# Mutating a minibinder against EutC

The target is the ethanolamine ammonia-lyase subunit EutC from Robertmurraya.

Target sequence: MEKHQLEALKKFTPARIGVGRTGTRPLTKDFLSFRIDHAAAVDAVYGEVSSQLLQEFNLFTVETCYGTKEEYLKRPDKGRVLSVEGEQLIRERCIQNPQVQIVISDGLSASAINENVLDVYPALLDSLSFYQIDVGTPFFVKGGRVACMDAIGEILKPEAFILLIGERPGLVCAHSLSAYMCYRPRKGMKESERMVISNIHRNGTPPIEAAAHIGTLVNKMLEQKASGVSLVV

Starting binder sequence: GEEELFDLIIEIVEEHAYYSGLDLDMQEVKDTLAYIIEEHAPNGLDPFDVFIDLMAFLYENYPDKIDREDLSELYVRFAYELQQ

Predicted starting complex, target first:
Amino acid sequence: MEKHQLEALKKFTPARIGVGRTGTRPLTKDFLSFRIDHAAAVDAVYGEVSSQLLQEFNLFTVETCYGTKEEYLKRPDKGRVLSVEGEQLIRERCIQNPQVQIVISDGLSASAINENVLDVYPALLDSLSFYQIDVGTPFFVKGGRVACMDAIGEILKPEAFILLIGERPGLVCAHSLSAYMCYRPRKGMKESERMVISNIHRNGTPPIEAAAHIGTLVNKMLEQKASGVSLVV
Amino acid sequence: GEEELFDLIIEIVEEHAYYSGLDLDMQEVKDTLAYIIEEHAPNGLDPFDVFIDLMAFLYENYPDKIDREDLSELYVRFAYELQQ
Repeated sequence: MEKHQLEALKKFTPARIGVGRTGTRPLTKDFLSFRIDHAAAVDAVYGEVSSQLLQEFNLFTVETCYGTKEEYLKRPDKGRVLSVEGEQLIRERCIQNPQVQIVISDGLSASAINENVLDVYPALLDSLSFYQIDVGTPFFVKGGRVACMDAIGEILKPEAFILLIGERPGLVCAHSLSAYMCYRPRKGMKESERMVISNIHRNGTPPIEAAAHIGTLVNKMLEQKASGVSLVV
Repeated sequence: GEEELFDLIIEIVEEHAYYSGLDLDMQEVKDTLAYIIEEHAPNGLDPFDVFIDLMAFLYENYPDKIDREDLSELYVRFAYELQQ
């Protein structure tokens, strides 16, 4: 089966992942060059976000259609849409058409939220306030996946969206946070249309620094009415 | 064994693609996975090495459909299933 030796398997280029880089796909080998402890990866998904943290930041909870943690893993589509009750709740409680909508979600790691959001979230609010950016009504999404920001965008119609979500655990750090940002998120948005800051934790991109970068990027997104590859940084 | 690993990985990829609305050429995916398993077998099959090679293939050959989140989700799903 010599035809089945694919040149692509032998010519992978390294992926780069960095702060402020958006719309450029990381090269596969850099992204996949580290191997994670699979037990730690599973444990991170089964963790729970602290109710005390959510109460401290006045973040009410809505759920996606994820069902159970097992279903969350098997059904990515269910993590991309809010439950009927969740949709109704955000229509009732959230500011419509906000300049910026902030959402926090456990994603693939509840520990990433518990470890980092106490530092990131207040600093992010301060950064947005510095730019005189109005923030809507922030909330927590249980069982979210990145594309849930597009479904929420269809409902609340923000100018810009900030999603703080737990990443896949890495070999060195099981509690890494990502920040995704998008101008006017809607159905059909692609990775190239989003800004991302990954590896947010004490020993990666420090939480306070990440918050400042998010504020700067969101301000530019609002000025240029763009995100992803269309944004001039 | 090889057959169980093949069936598990294909189930995971096929389910992910179905529920994500991704139109992957599943025959191409199956043929590629069979090749990867054949290349790994002489040196012992590490399930994660096989899986990572397939993930690299998907990412490079379906750039309009497979993003980093898909790879992360598939990895965690695979890790979960291996513990069962």

Every structure and outcome here is a computed prediction about the interface, and none is a laboratory measurement.

Trial 1. The starting binder is the first template. D31H replaces its Asp31, a helix 2 residue with no steady target contact. The thing to know about D31H is that it weakens the predicted interaction with the target. The variant cannot be placed on EutC with confidence, and since no clear contact has been removed, the contacts do not explain why. The template keeps Asp31.

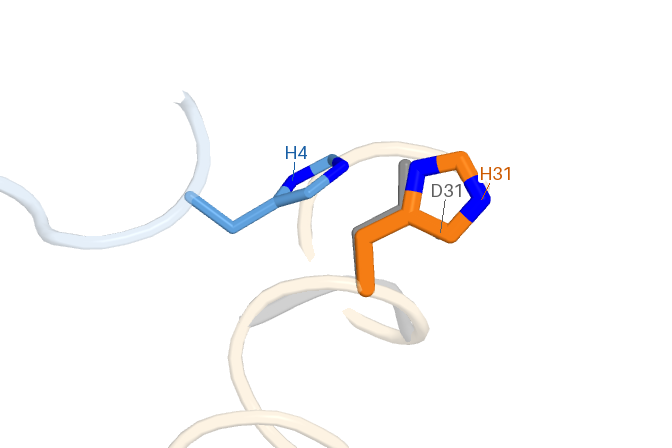
D31H near the target's His4, with the old side chain in gray, the new one in orange and target residues in blue. In every panel, a dashed line is a polar contact in that particular model; the description keeps to bonds found in a majority of the models.

Trial 2. A56Y changes Ala56 in binder helix 3, which only grazes the target's Thr28. Predicted binding after A56Y is much weaker. No reliable pose emerges. Alanine has just a methyl group, so a plausible reading is that helix 3 lies too close to the target here to admit a tyrosine ring. Ala56 stays.

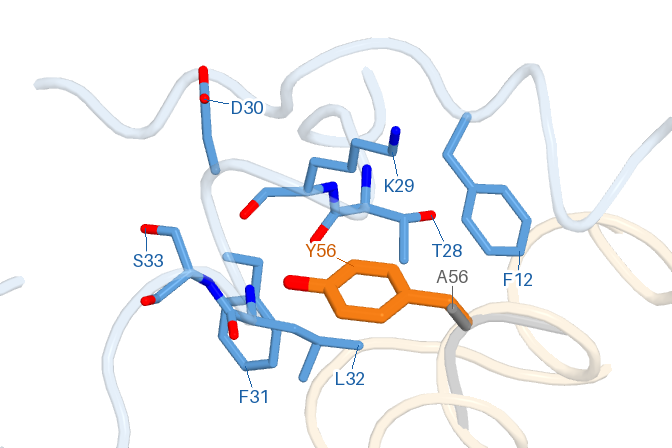
A56Y with the target's Thr28, Lys29, Phe31 and Leu32.

Trial 3. S72I replaces Ser72 in binder helix 4, which rests against the target's Arg168. Following S72I, the binder is predicted to bind the target far more weakly. Its position on the target becomes uncertain. Isoleucine is larger than serine, branches close to the backbone and has no hydroxyl, so it probably fits poorly beside the arginine. The template is unchanged.

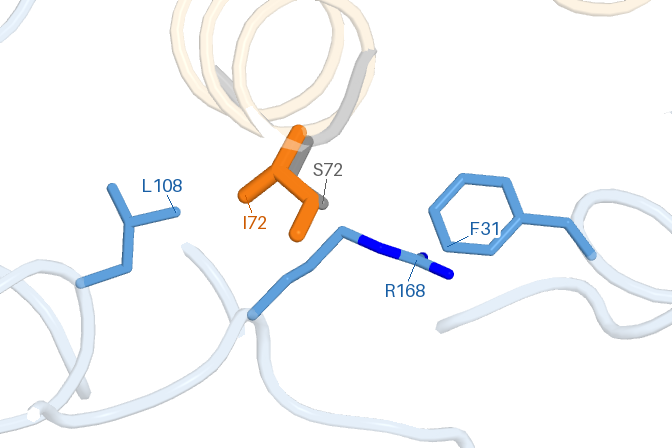
S72I with the target's Phe31, Leu108 and Arg168.

Trial 4. E73T alters Glu73 in binder helix 4, which forms salt bridges with the target's Arg80 and Arg145 and also packs against the latter. The thing to know about E73T is that it strengthens the modelled interaction. Thr73 still packs against target Arg145 and now hydrogen-bonds to it. The binder shifts, bringing its Tyr75 against target His38 with a hydrogen bond. Binder Ile52 leaves target Leu32, and binder Asp70 loses its salt bridge to target Arg80. Binder Arg68 gives up its salt bridge to target Glu191 and ends up near target Arg168, a like charge. The shorter threonine may let helix 4 settle in a way that outweighs these losses. This variant becomes the template.

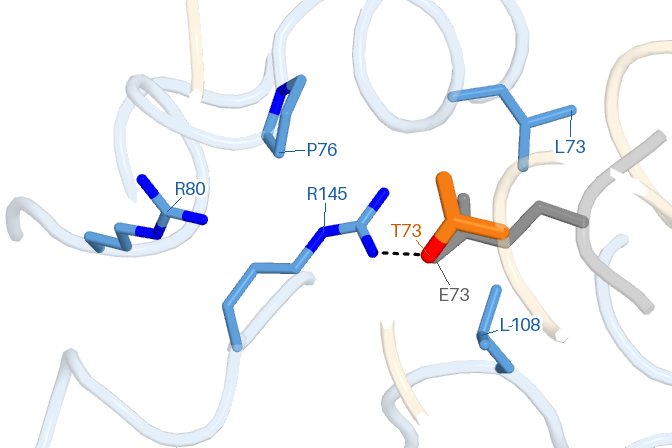
E73T with the target's Leu73, Arg80, Leu108 and Arg145.

Trial 5. S20F/D49K/R68T/E81D changes four binder residues. Ser20 in helix 1 hydrogen-bonds to target Arg80, and Asp49 in helix 3 forms a salt bridge with target Arg35. In helix 4, Arg68 lies against target Arg168, while Glu81 pairs with target Lys74 and sits near the like-charged target Glu70. Computed binding after these mutations is much weaker. The complex has no dependable arrangement. Lys49 could repel target Arg35, and Phe20 could be too bulky, but the trial isolates neither effect. None of the four is kept.

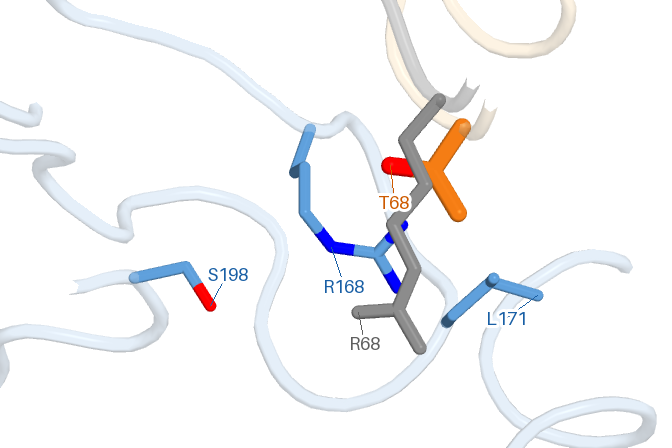
R68T with the target's Arg168, Leu171 and Ser198.

Trial 6. S20A removes the hydroxyl from binder Ser20, the helix 1 residue that hydrogen-bonds to target Arg80. Following S20A, the binder is expected to bind more strongly. Ala20 packs against target Pro76 and hydrogen-bonds to target Arg80 through its own backbone. Elsewhere, binder Tyr35 gains contact with target Leu9, and binder Val76 loses contact with target Pro169. The hydroxyl seems dispensable because the backbone can serve the arginine, while a methyl group suits the nonpolar proline ring. Ala20 joins Thr73 in the template.

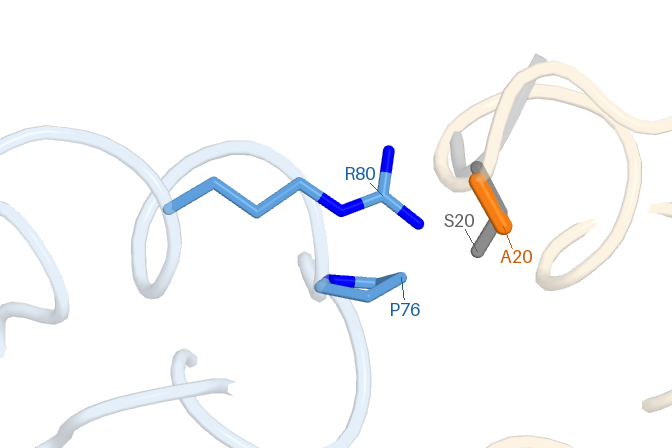
S20A with the target's Pro76 and Arg80.

Trial 7. H16E/E60H/T73Q/Y75H spans three binder helices. His16 in helix 1 packs against target Pro76, and Glu60 in helix 3 brushes target Arg16, Gly18, Val19 and Thr28. In helix 4, Thr73 touches target Leu73 and hydrogen-bonds to target Arg145, while Tyr75 packs against and hydrogen-bonds to target His38. The thing to know about this set is that it greatly weakens the predicted interaction. No trustworthy pose is found. Disturbing both hydrogen-bonding residues in helix 4 may be costly, though the blame cannot be divided among the mutations. The template stands.

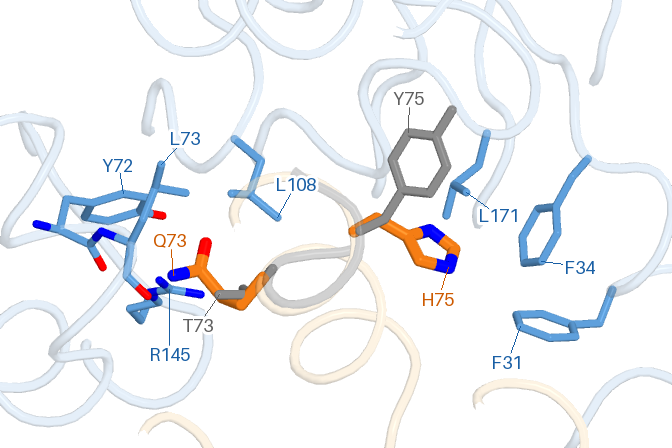
Y75H and T73Q with the target's Phe31, Phe34, Leu73, Leu108 and Arg145.

Trial 8. S72F returns to binder Ser72, which in this template both packs against target Arg168 and hydrogen-bonds to its backbone. Modelled binding after S72F is far weaker. The prediction does not settle on a pose. Both a branched aliphatic side chain and an aromatic one have now fared badly here, suggesting a tight site that prefers something small and polar. Ser72 is retained.

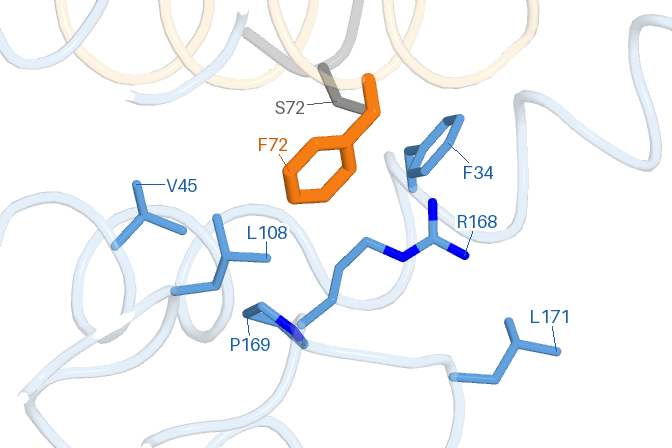
S72F with the target's Phe34, Val45, Leu108, Arg168 and Pro169.

Trial 9. R77F replaces Arg77 in binder helix 4, which lies along the target's Leu73 and Lys74. Following R77F, the binder is predicted to bind much more weakly. Its placement is again uncertain. Arginine can lay its flexible chain on a neighbor while turning its charge toward water, which a rigid phenyl ring probably cannot imitate. Arg77 remains.

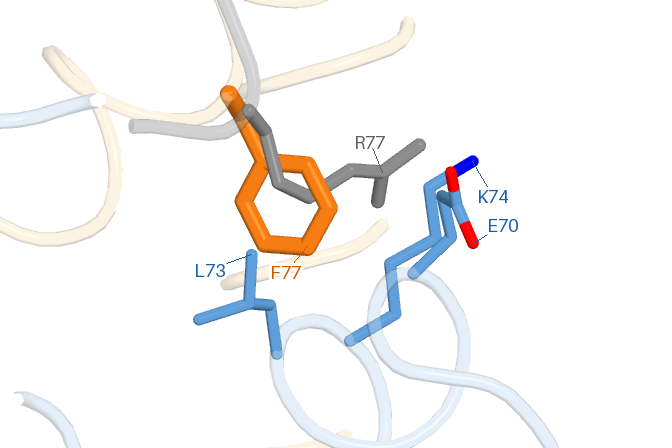
R77F with the target's Glu70, Leu73 and Lys74.

Trial 10. H16Y/E39Y/R68A/Y80V changes binder His16, which packs against target Pro76, and Glu39 in helix 2, which has no consistent partner. It also changes two helix 4 residues: Arg68, which now only skims target Pro26, Glu167 and Ser198, and Tyr80, which packs against target Val42. The thing to know about this combination is that it strengthens the computed interaction. The pose shifts, yet binder Tyr16 still meets target Pro76, and binder Val80 still meets target Val42. Binder Ala68 lightly touches target Pro26 and Phe31, and binder Tyr39 makes no steady contact. Removing a positive charge near target Arg168 may help, as may a tyrosine ring against the proline, but no single mutation can be credited. All four enter the template.

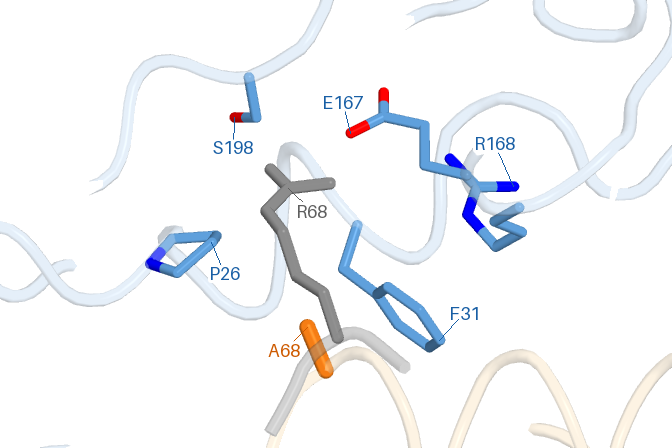
R68A with the target's Pro26, Phe31, Glu167, Arg168 and Ser198.

Trial 11. R77D reverses the charge of binder Arg77, which packs against target Leu73 and Lys74 and carries the same charge as that lysine. Predicted binding after R77D is weaker. Asp77 keeps contact with target Leu73 and forms a salt bridge with target Lys74, as does binder Glu81. Binder Tyr35 reaches target Met1, but binder Tyr75 loses its hydrogen bond to target His38. Taken with R77F, this suggests that a long, flexible side chain matters more here than charge pairing. The template keeps Arg77.

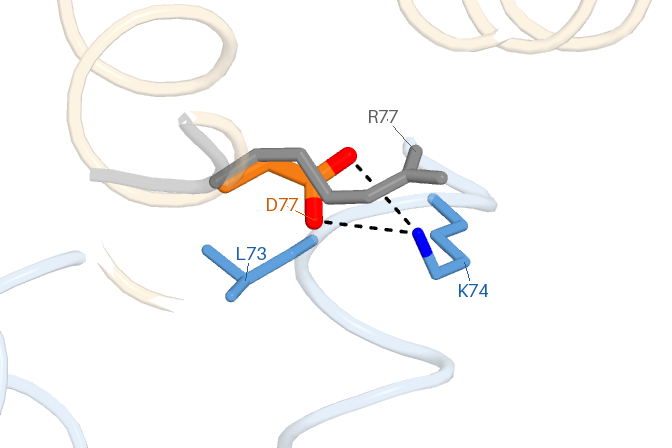
R77D with the target's Leu73 and Lys74.

Trial 12. E69D shortens Glu69 in binder helix 4, which packs against target Arg145 and Val146 and hydrogen-bonds to the valine's backbone. Following E69D, the binder is expected to bind far more weakly. Asp69 forms a salt bridge with target Arg145 but loses the packing and the hydrogen bond. Binder Ala56 gains contact with target Leu32, while binder Tyr35 leaves target Leu6. The charge is the same, so reach is the likely issue: aspartate, one methylene shorter, seems unable to span the distance to target Val146. Glu69 stays.

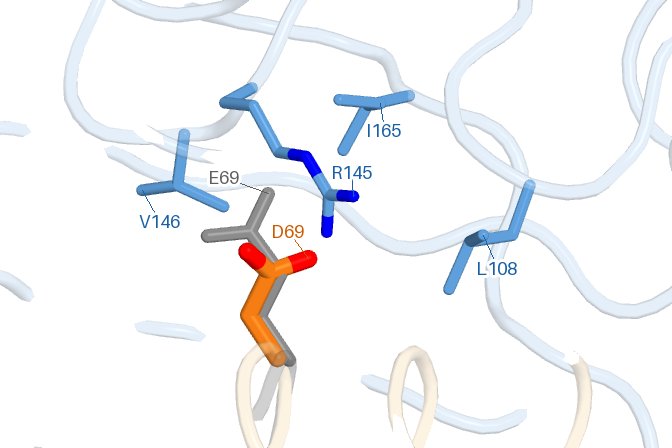
E69D with the target's Leu108, Arg145, Val146 and Ile165.

Trial 13. A20Y enlarges binder Ala20, which in the current pose is in only light contact with target Pro76 and Arg80. The thing to know about A20Y is that it greatly weakens the modelled interaction. There is no convincing pose. Serine and alanine are accommodated here, whereas both variants with an aromatic ring fare badly, so space is probably limited. Light contact need not mean spare room. Ala20 is kept.

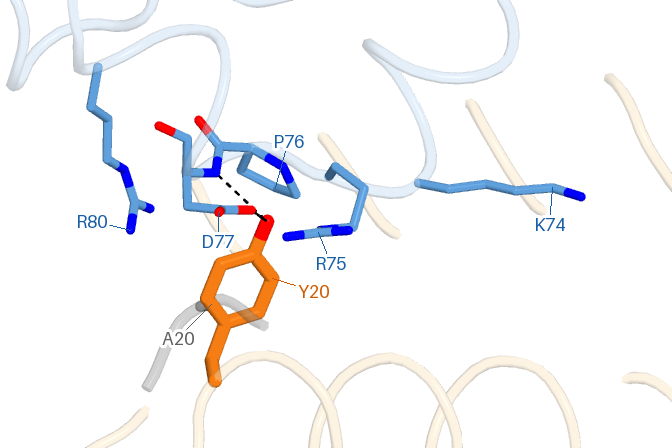
A20Y with the target's Arg75, Pro76, Asp77 and Arg80.

Trial 14. Y19F removes the hydroxyl from Tyr19 in binder helix 1, which packs against target Arg75. Computed binding after Y19F is about the same. Phe19 preserves that packing, although binder Thr32 loses contact with target Leu9. The ring appears to supply the contact, with little help from the hydroxyl. The template retains Tyr19.

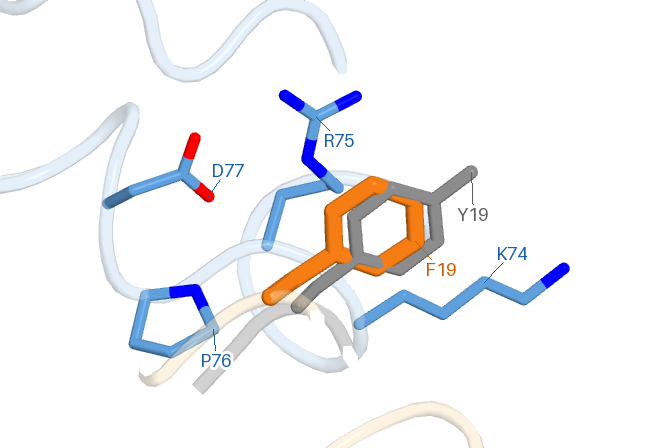
Y19F with the target's Lys74, Arg75, Pro76 and Asp77.

Trial 15. P63G changes Pro63, in the loop between binder helices 3 and 4, whose backbone hydrogen-bonds to target Arg25. Following P63G, the binder is predicted to bind about as strongly as before. Gly63 has no steady target contact. The loss may matter little because the backbones of binder Tyr59 and Ile66 also hold that arginine. Pro63 stays in the template.

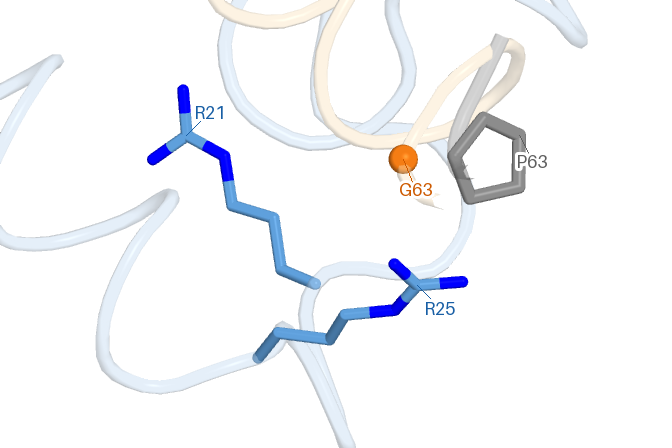
P63G with the target's Arg21 and Arg25.

Trial 16. F48V shrinks Phe48 in binder helix 3, which packs against target His38. The thing to know about F48V is that it leaves the predicted interaction essentially alone. Val48 packs against target Arg35 instead. Binder Ala79 now touches target His38, and binder Ser72 hydrogen-bonds to the backbone of target Arg168. Meanwhile, binder Tyr75 loses its hydrogen bond to target His38, and binder Tyr35 leaves target Leu6. The gains and losses seem to cancel, and Phe48 is retained.

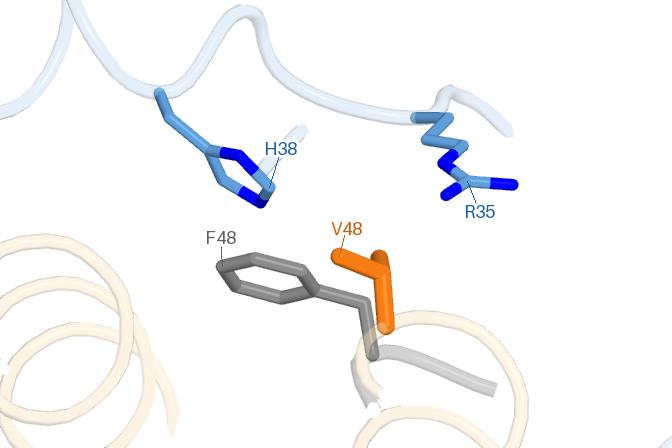
F48V with the target's Arg35 and His38.

Trial 17. D31Q/A56E/I66K/Y75L alters binder Asp31, which now touches target Met1 and hydrogen-bonds to its backbone, and Ala56, which grazes target Leu32. It also alters Ile66, in the binder loop whose backbone holds target Arg25, and Tyr75, the binder's hydrogen-bonding partner for target His38. Modelled binding after these mutations is much weaker. The binder adopts a different pose, with its Gln31 on target Phe12, Glu56 just reaching target Thr28, and Leu75 on target Arg168. Its Lys66 has no steady contact. Losing several anchors together probably dislodges the binder, though no one mutation is shown to be responsible. The set is not carried forward.

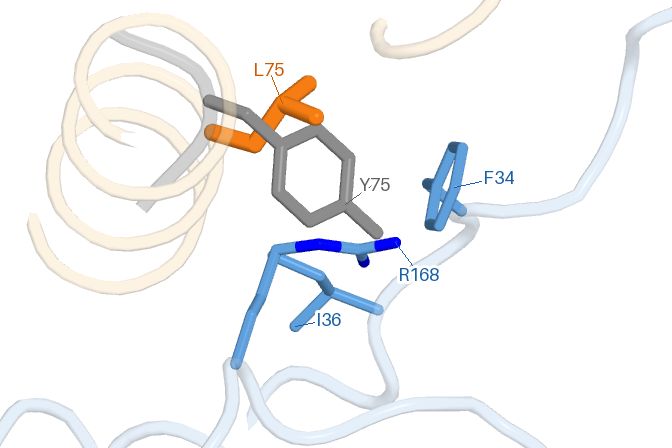
Y75L with the target's Phe34, Ile36 and Arg168.

The best design overall is the template from trial 10, which carries H16Y/S20A/E39Y/R68A/E73T/Y80V. Its interface is modelled with confidence, and its predicted binding is far stronger than that of the starting binder.

Final binder sequence: GEEELFDLIIEIVEEYAYYAGLDLDMQEVKDTLAYIIEYHAPNGLDPFDVFIDLMAFLYENYPDKIDAEDLSTLYVRFAVELQQ

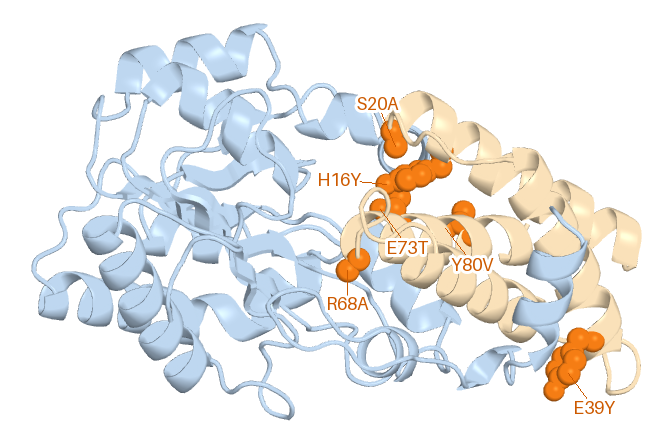
The whole final complex, with the target in pale blue, the binder in pale orange and the side chains that differ from the start as orange spheres.

What does EutC want from a binder? The predictions favor a closely fitted helix 4. Its position 69 needs glutamate's reach to the backbone of target Val146, and position 72 needs a small residue such as serine beside target Arg168. Threonine is preferred to glutamate at 73, against target Leu73 and Arg145, and the long arginine is preferred at 77, along target Leu73 and Lys74. Binder Tyr75 on target His38 and binder Val80 on target Val42 extend this face, although neither is tested alone.

Around that helix, the predictions favor alanine at binder positions 20 and 56, and accept either tyrosine or phenylalanine at 19, against target Arg75. The best design also places its Tyr16 on target Pro76, its helix 2 along the target's N-terminal residues and its Asp49 opposite target Arg35, while its backbone at 59, 63 and 66 holds target Arg25. Binder positions 48 and 63 tolerate the smaller residues tried.

The changes to avoid are bulk at binder positions 20, 56 and 72, histidine at 31, aspartate at 69, and phenylalanine or aspartate at 77. Although this surface is rich in arginine and lysine, the predictions favor side chains of the proper size and reach over additional salt bridges.